Nanobody substitutions against a nuclear transport factor 2 family protein

The surface this nanobody covers is mostly helical, with adjoining loops and the end of a strand at its edge. It belongs to a nuclear transport factor 2 family protein from Gammaproteobacteria. Every structure and outcome here comes from computation rather than measurement.

Target sequence: MEHTLIQAVIDAEQQLRSAMVCSNIETLHDLLADELIFINHLGHRVSKQEDIALHQSGLLSITSIALSGMQVHAYGDCGLVHVNADITANYQGAESNGCFAFSRVWLKKGQKVQVISAQSTPVVA

Starting nanobody: QLQLVESGGGLVQAGGSMRLSCAASRNIENYIIGWHRQAPGKQRELVAKIVFSYSKYADSVKGRFTISRDNTKNTVYLQMNSLKVEDTAVYYCAAQYTHFKEEYWGQGTQVTVSS

Predicted starting complex, target first:
Amino acid sequence: MEHTLIQAVIDAEQQLRSAMVCSNIETLHDLLADELIFINHLGHRVSKQEDIALHQSGLLSITSIALSGMQVHAYGDCGLVHVNADITANYQGAESNGCFAFSRVWLKKGQKVQVISAQSTPVVA
Amino acid sequence: QLQLVESGGGLVQAGGSMRLSCAASRNIENYIIGWHRQAPGKQRELVAKIVFSYSKYADSVKGRFTISRDNTKNTVYLQMNSLKVEDTAVYYCAAQYTHFKEEYWGQGTQVTVSS
């Protein structure tokens, strides 16, 4: 029985969370597509290379990510994820804690999936 | 192979200012570049780091030091204001290409702050 795209995306989401908390550069390189554009909580467009550099340099340090409410939908070779994340982090030397609603698009690339688009929106209480 | 050459060090009175330069032998756009310092008898410590438009500073220098870069000159600067005797150290420029662990270091430049 082959894994479905949905199961591959669910597994990759868990690997992504772990890689971000551990700043695992090799895993981030494998999970993020070269063409990735991430729109962060401040509306800034962040490339794969910028995101990896933020982790590698320590300018972004994430202490914890707690995911909730994950929904995954498959459309051809794409997996669309919506998920809330409760994040504790330091960003450029300042605390950057909060709850964020994420949208991510994963694309199947051979035997793996990579994020090609992502956006976060702060969740106002 | 990346080569880094620091300049701008020397003697300065406390309260003064000094700018260090780190000239690179090639384009530095995709490098993580940092200034580090080592005071006598102390471990080398990070002073400031820059990559793309992002930067961070050691707590001891926040508000007094500014790291910046000029990609057209392949040069990174450390502007040091309100210098203290405690800032006396050898200052090193270091660079690391994104995704690789190898670091390139300059030879260092002495900064001496007199009271």

Residues are numbered sequentially along each chain, not by an antibody scheme. Target residues are always marked as such, and all others are the binder's. Each variant is made from and compared with the reference, the best design so far, which is initially the starting nanobody.

Problem 1. H99, in CDR3, rests against target H29 and makes a backbone hydrogen bond to target Q56. Does H99->L lose or gain predicted affinity?

Solution. It loses predicted affinity. The variant cannot be placed reliably on the target, so no contacts explain the loss.

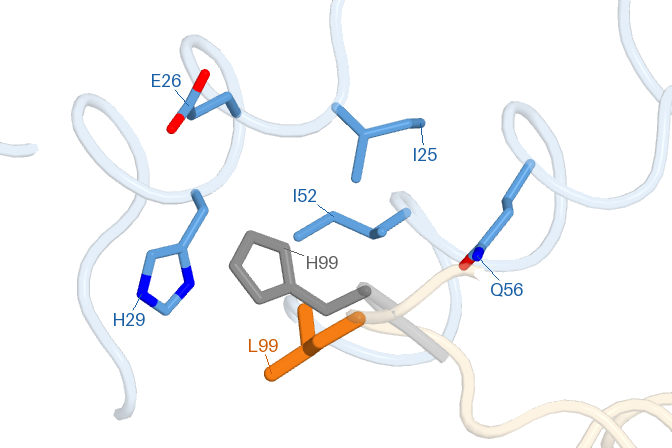
H99->L beside target I25, E26, H29, I52 and Q56, with the old side chain gray, the new one orange and target residues blue. Dashes in these pictures mark polar contacts in a single prediction; the discussion ignores those that don't recur across predictions.

Problem 2. F52, in CDR2, lies across target Q49, E50 and A53 on a helix. Does F52->H reduce the modelled affinity?

Solution. Yes, modelled affinity falls sharply, and no dependable pose emerges. Histidine's smaller, more polar ring probably covers this helix face less well.

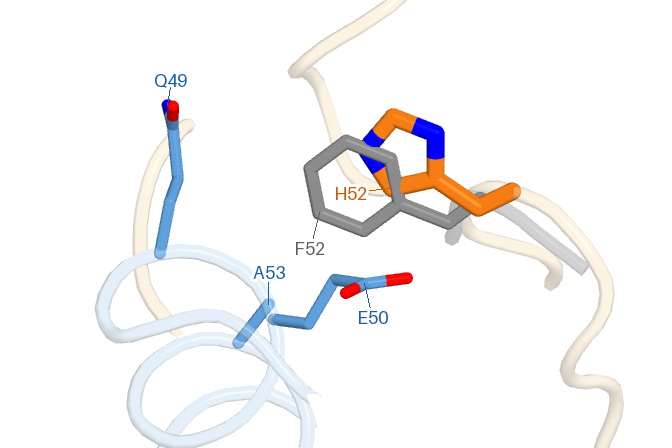
F52->H laid onto the reference pose, with target Q49, E50 and A53.

Problem 3. S55, in CDR2, makes a backbone hydrogen bond to target Q92 in a loop. Going by predicted binding, is S55->T something I would regret ordering?

Solution. Probably, as predicted binding gets worse. Threonine adds a branch close to the backbone, but the pose is too uncertain to show whether that matters.

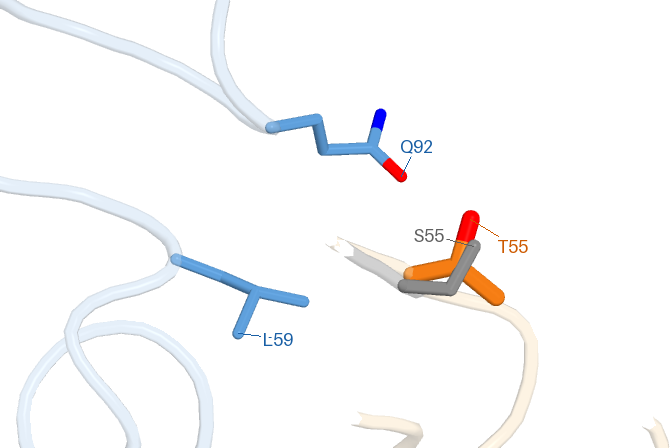
S55->T with target L59 and Q92.

Problem 4. K56, in CDR2, leans on target L59 in a loop. Would K56->L be expected to bind any differently from the reference?

Solution. Yes, it is expected to bind far more weakly. Leucine might seem a natural partner for another leucine, but the variant finds no convincing pose, and the cause is unclear.

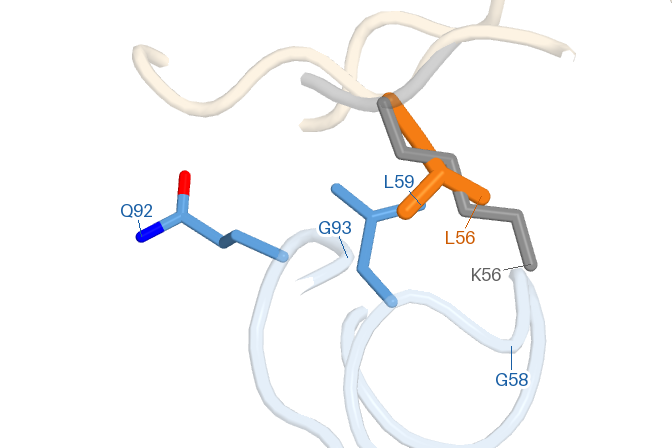
K56->L laid onto the reference pose, with target G58, L59, Q92 and G93.

Problem 5. T98, in CDR3, hydrogen-bonds to target Q49 and touches target A53. Gain, loss or no change from T98->I?

Solution. A large predicted gain, and this variant becomes the reference. I98 gives up the hydrogen bond but stays against target A53, while new hydrogen bonds link Y54 to target E50 and H99 to target E26. A nonpolar branched side chain likely suits the alanine's methyl group and may help seat the neighbouring loops.

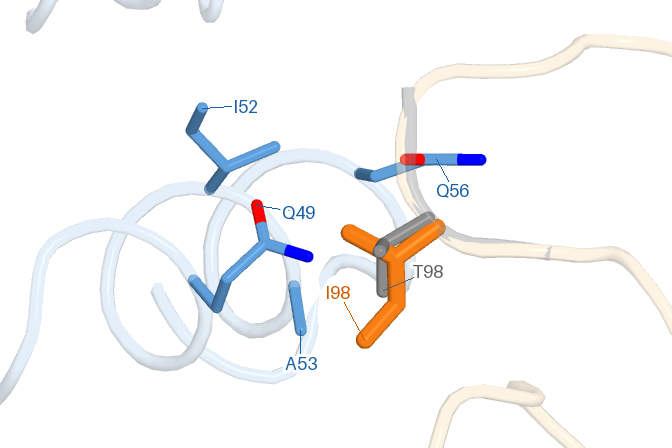
T98->I with target Q49, I52, A53 and Q56.

Problem 6. F100, in CDR3, meets the target only through a backbone hydrogen bond to target Q56. Does F100->K improve predicted binding?

Solution. Yes, predicted binding improves, and K100 joins I98 in the reference. The backbone bond persists and no new contact explains the gain. Lysine may simply suit an exposed position better than phenylalanine.

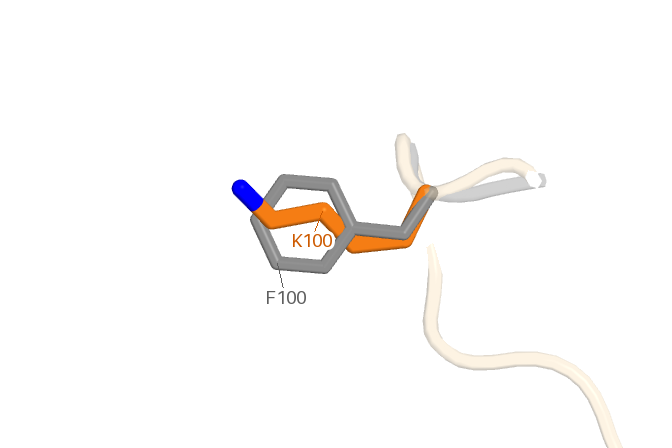
F100->K, with no target residue near enough to be drawn.

Problem 7. K56 touches target L59, I98 touches target I52 and A53, and K100 has its backbone bond to target Q56. Does K56->W + I98->L + K100->Q lose or gain computed affinity?

Solution. It loses computed affinity. W56 and Q100 keep the old contacts, but L98 reaches only target A53. Y54 also loses its hydrogen bond to target E50, and H99 parts from target E26. The loops may sit differently, though no single substitution can be blamed.

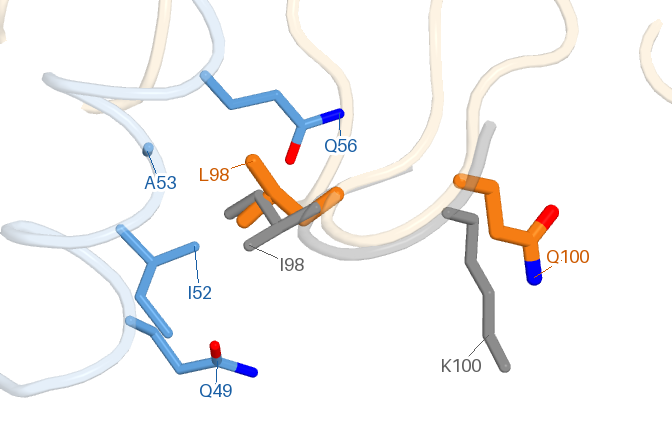
I98->L + K100->Q with target Q49, I52, A53 and Q56.

Problem 8. Q96, in CDR3, hydrogen-bonds to target Q56. Does Q96->F reduce predicted affinity?

Solution. Yes, the predicted reduction is large. F96 makes no lasting contact, K100 loses its backbone bond to target Q56, and H99 no longer rests on target E26, although Y54 gains target Y91. Phenylalanine cannot replace the amide's hydrogen bond, which probably helps arrange CDR3 around target Q56.

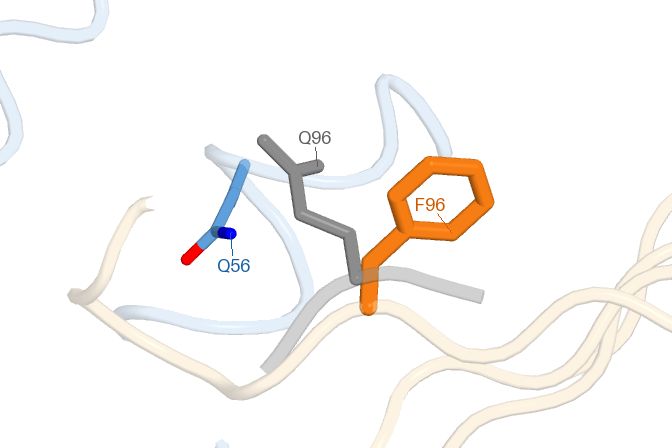
Q96->F with target Q56.

Problem 9. F52 covers target Q49, E50 and A53. Y54 touches target E50, L54 and Q92, hydrogen-bonding to the first. H99 touches target I25, E26 and H29 and bonds to target E26 and Q56. Would the predictions make me regret ordering F52->Y + Y54->V + H99->K?

Solution. Probably, since predicted binding gets much worse. Y52 loses target Q49, V54 trades target E50 for target L59 and Y91, and I98 loses target I52. K99 keeps the backbone bond, hydrogen-bonds to target H29 and touches target I52, but lies near target K48. Charge repulsion and poorer helix coverage may both contribute.

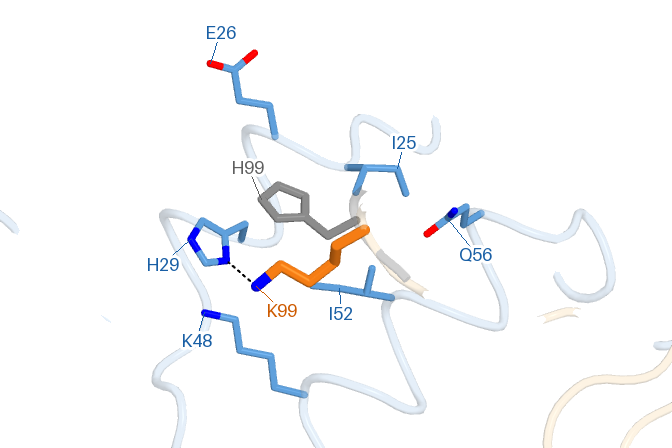
H99->K with target I25, E26, H29, K48, I52 and Q56.

Problem 10. Y54 and H99 have the contacts just described, and Y97, in CDR3, makes a backbone hydrogen bond to target Q56. Would Y54->F + Y97->E + H99->L be predicted to bind any differently?

Solution. Yes, it is predicted to bind more strongly, and all three substitutions enter the reference. F54 keeps the ring's packing, E97 and L99 keep the backbone bonds, and L99 nestles against target I25, H29 and I52. This nonpolar contact may offset the lost hydrogen bonds to target E50 and E26 and the lost contact between I98 and target I52. Yet H99->L alone is unfavourable in the starting design, so its effect seems to depend on context, and the credit belongs to the set.

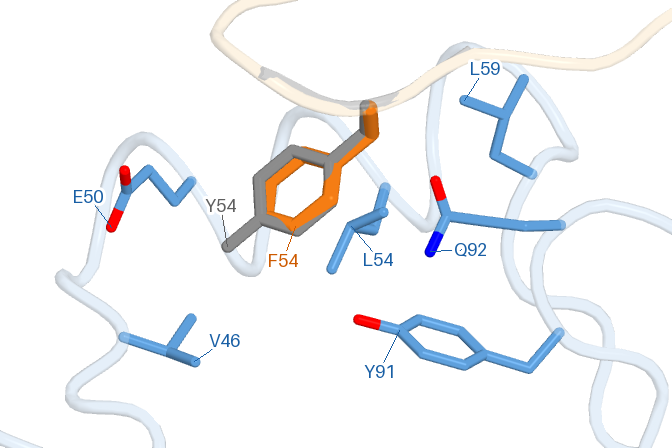
Y54->F with target V46, E50, L54, L59, Y91 and Q92.

Problem 11. K49, in CDR2, hydrogen-bonds to the backbone of target S57 and lies along target S57 and L59. Gain, loss or no change from K49->H?

Solution. A large predicted loss. H49 only grazes target S57, probably because histidine lacks the reach to make lysine's hydrogen bond at the helix end.

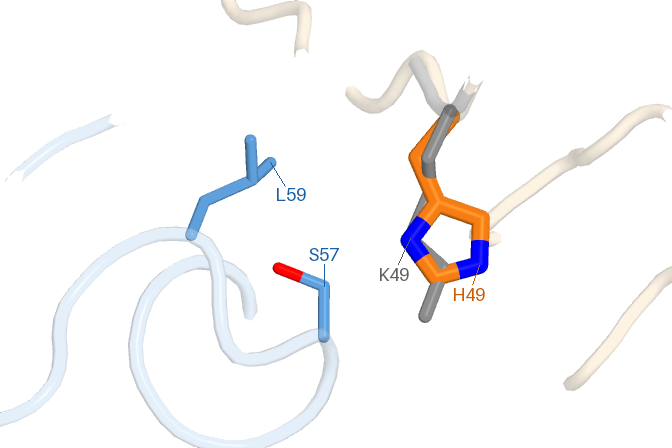
K49->H with target S57 and L59.

Problem 12. I33, in CDR1, has no consistent target contact. L99 touches target I25, H29 and I52, and both it and K100 have backbone bonds to target Q56. Does I33->V + L99->G + K100->S improve modelled binding?

Solution. No, modelled binding declines. V33 stays out of contact and both backbone bonds survive, but G99 has none of leucine's packing. That is a plausible cause, though this variant does not isolate it.

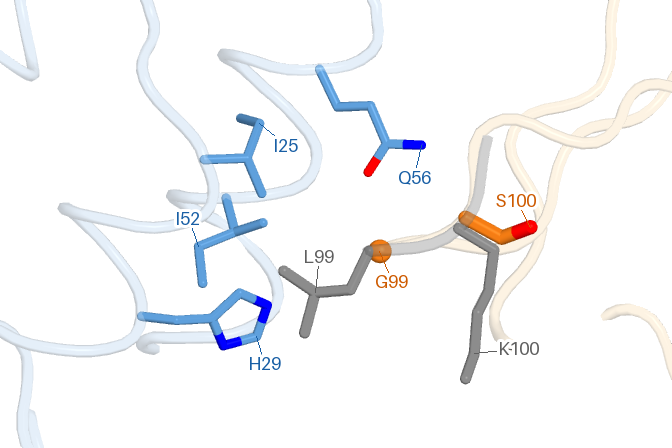
L99->G + K100->S with target I25, H29, I52 and Q56.

Problem 13. K49 touches target S57 and L59 and bonds to the backbone of the former. Does K49->S lose or gain predicted affinity?

Solution. It loses a great deal of predicted affinity. S49 merely brushes target L59, and the hydrogen bond is gone. As with histidine, polarity without lysine's length and charge appears insufficient.

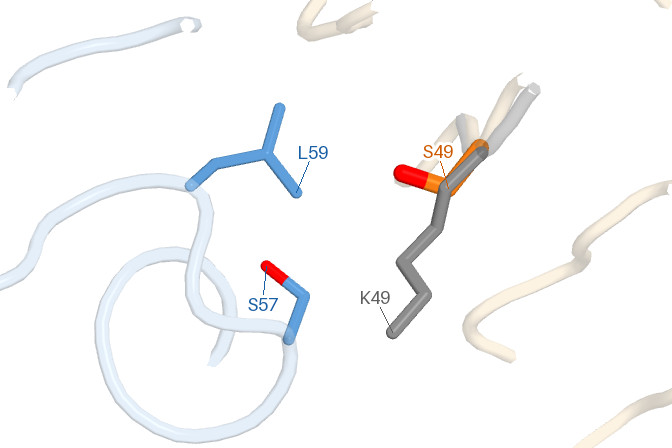
K49->S with target S57 and L59.

Problem 14. L99 sits among target I25, H29 and I52. Does L99->G by itself reduce computed affinity?

Solution. Yes, computed affinity drops. G99 retains the backbone bond to target Q56, and K56 gains a hydrogen bond to the backbone of target G58. The lost packing, perhaps together with glycine's flexibility, seems to outweigh that addition.

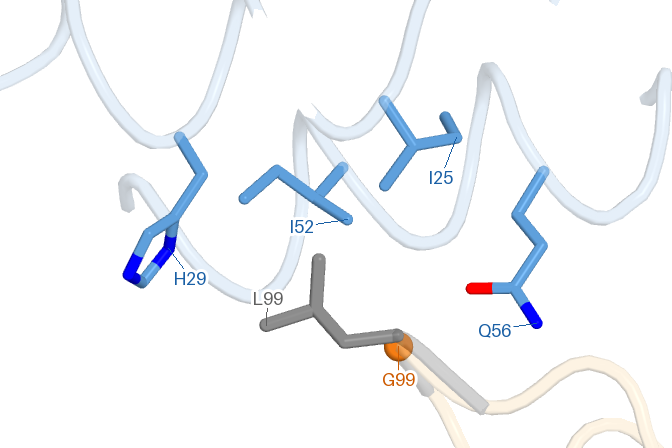
L99->G with target I25, H29, I52 and Q56.

Problem 15. N30, in CDR1, has no stable contact in the reference, S55 has a backbone bond to target Q92, and K56 touches target L59. On predicted binding, would I regret ordering N30->I + S55->E + K56->G?

Solution. Not really: predicted binding is about the same, and the reference stays. E55 keeps the backbone bond, I30 skims target Q49, G56 scarcely reaches target L59, and K49 loses its contact with that leucine. Lysine at 56 thus appears dispensable in this combination, despite the result for K56->L.

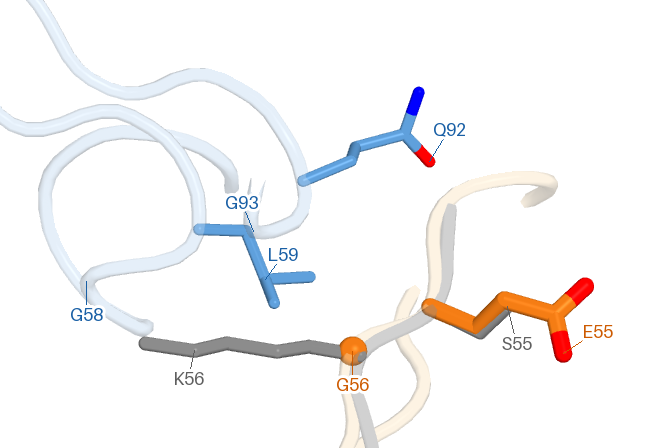
S55->E + K56->G with target G58, L59, Q92 and G93.

Problem 16. F54 lies against target E50, L54 and Q92, I98 touches target A53, and K100 has its backbone bond to target Q56. Would F54->L + I98->H + K100->N be expected to bind any differently?

Solution. Yes, it is expected to bind much more weakly. Removing the ring at 54 or adding polarity at 98 could be responsible, but there is no trustworthy pose to check either idea against.

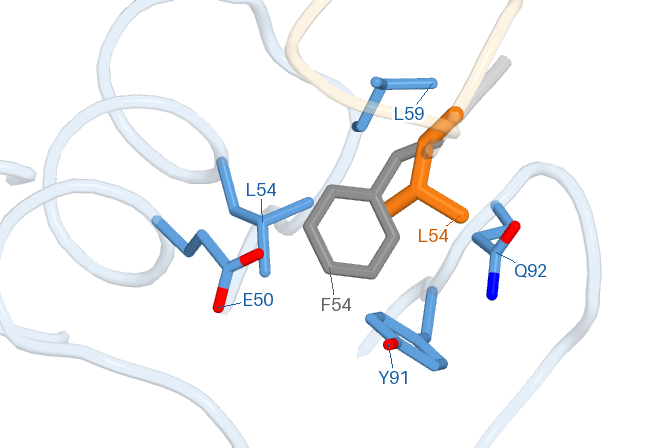
F54->L with target E50, L54, L59, Y91 and Q92.

Problem 17. I98 rests on target A53. Gain, loss or no change from I98->W?

Solution. A large predicted loss. W98 touches target Q49, I52 and A53 and hydrogen-bonds to the backbone of target Q49, so the contacts alone do not explain it. The bulky ring may prevent the rest of the interface from settling closely.

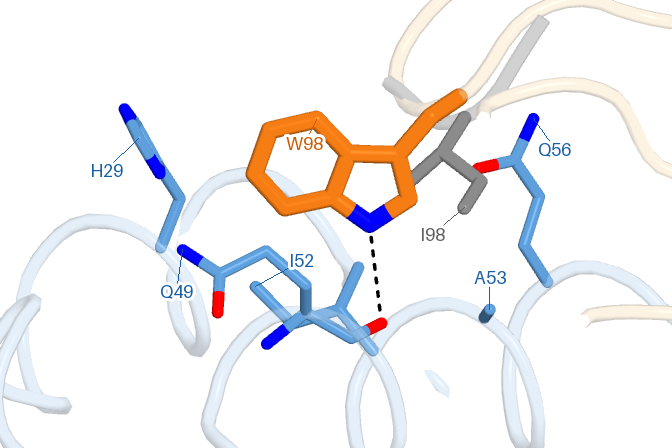
I98->W with target H29, Q49, I52, A53 and Q56.

Problem 18. F52 covers target Q49, E50 and A53, F54 covers target E50, L54 and Q92, and L99 covers target I25, H29 and I52. Does F52->K + F54->R + L99->Y improve predicted binding?

Solution. No, predicted binding declines steeply. K52 has only a hydrogen bond to target Q49, and V51 loses target A53. R54 forms a salt bridge with target E50 and a hydrogen bond to target Y91, while Y99 trades target I25 for target Q49, which I98 also reaches. The new polar links probably cannot repay the lost nonpolar packing, though the three effects are not separable.

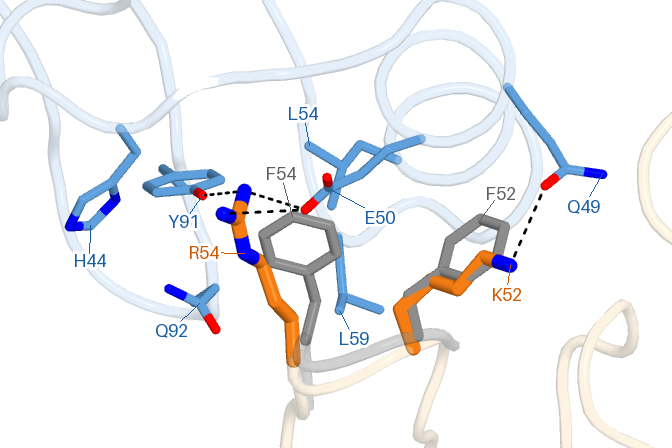
F52->K + F54->R with target H44, Q49, E50, L54, L59, Y91 and Q92.

Problem 19. I33 makes no regular contact, S55 has its backbone bond to target Q92, and L99 touches target I25, H29 and I52. Does I33->V + S55->T + L99->G lose or gain modelled affinity?

Solution. It loses modelled affinity. T55 and G99 keep their backbone bonds and V33 remains uninvolved, but the packing at 99 disappears. L99->G alone also fares worse, so it may be enough to account for this.

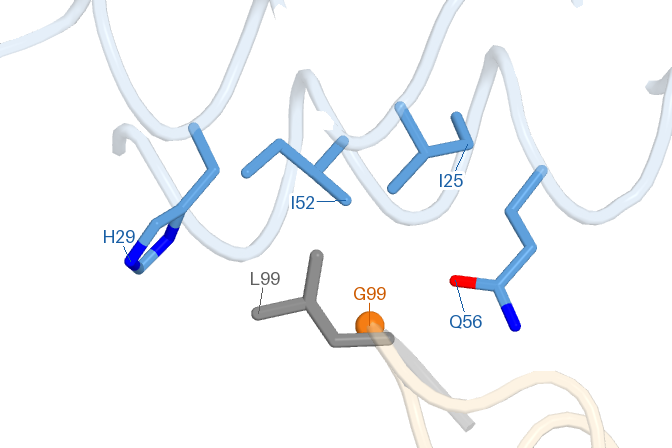
L99->G with target I25, H29, I52 and Q56.

The best design overall is variant 10, which carries Y54->F + Y97->E + T98->I + H99->L + F100->K relative to the start. It is predicted to bind far better than the starting nanobody, and its interface is modelled with confidence.

Final sequence: QLQLVESGGGLVQAGGSMRLSCAASRNIENYIIGWHRQAPGKQRELVAKIVFSFSKYADSVKGRFTISRDNTKNTVYLQMNSLKVEDTAVYYCAAQEILKKEEYWGQGTQVTVSS

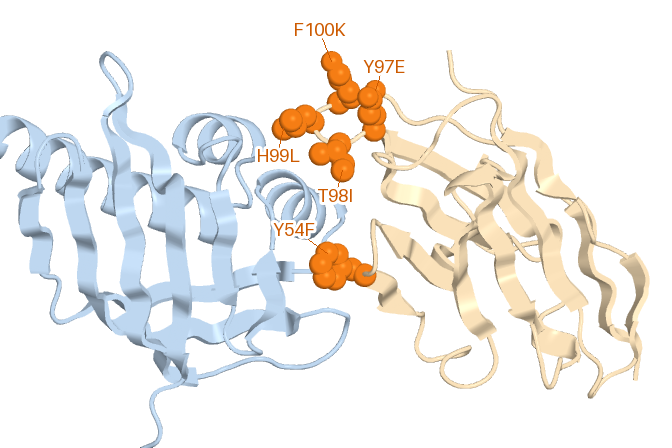
The whole final complex, with the target pale blue, the binder pale orange and the side chains that differ from the start as orange spheres.

The predictions favor a binder that covers the target helix from Q49 to S57 with well-fitted nonpolar side chains. That means phenylalanine at 52, an aromatic ring at 54 and isoleucine at 98, with I32 and V51 touching the helix alongside. In that setting, leucine at 99 spans target I25, H29 and I52 and does better than glycine.

They also favor polar anchors at the end of that helix. Lysine at 49 reaches the backbone of target S57, and positions 97, 99 and 100 make backbone hydrogen bonds to target Q56. Glutamine is preferred to phenylalanine at 96, although its own bond is not a steady feature of the final model, and lysine is preferred to phenylalanine at 100.

The predictions argue against shorter side chains at 49, histidine at 52, tryptophan at 98 and glycine at 99, and, in the starting design, against threonine at 55 and leucine at 56. Combinations that put positive charge at 52, 54 or 99 also fare poorly. On this surface, an added hydrogen bond or salt bridge does not by itself signal better predicted binding.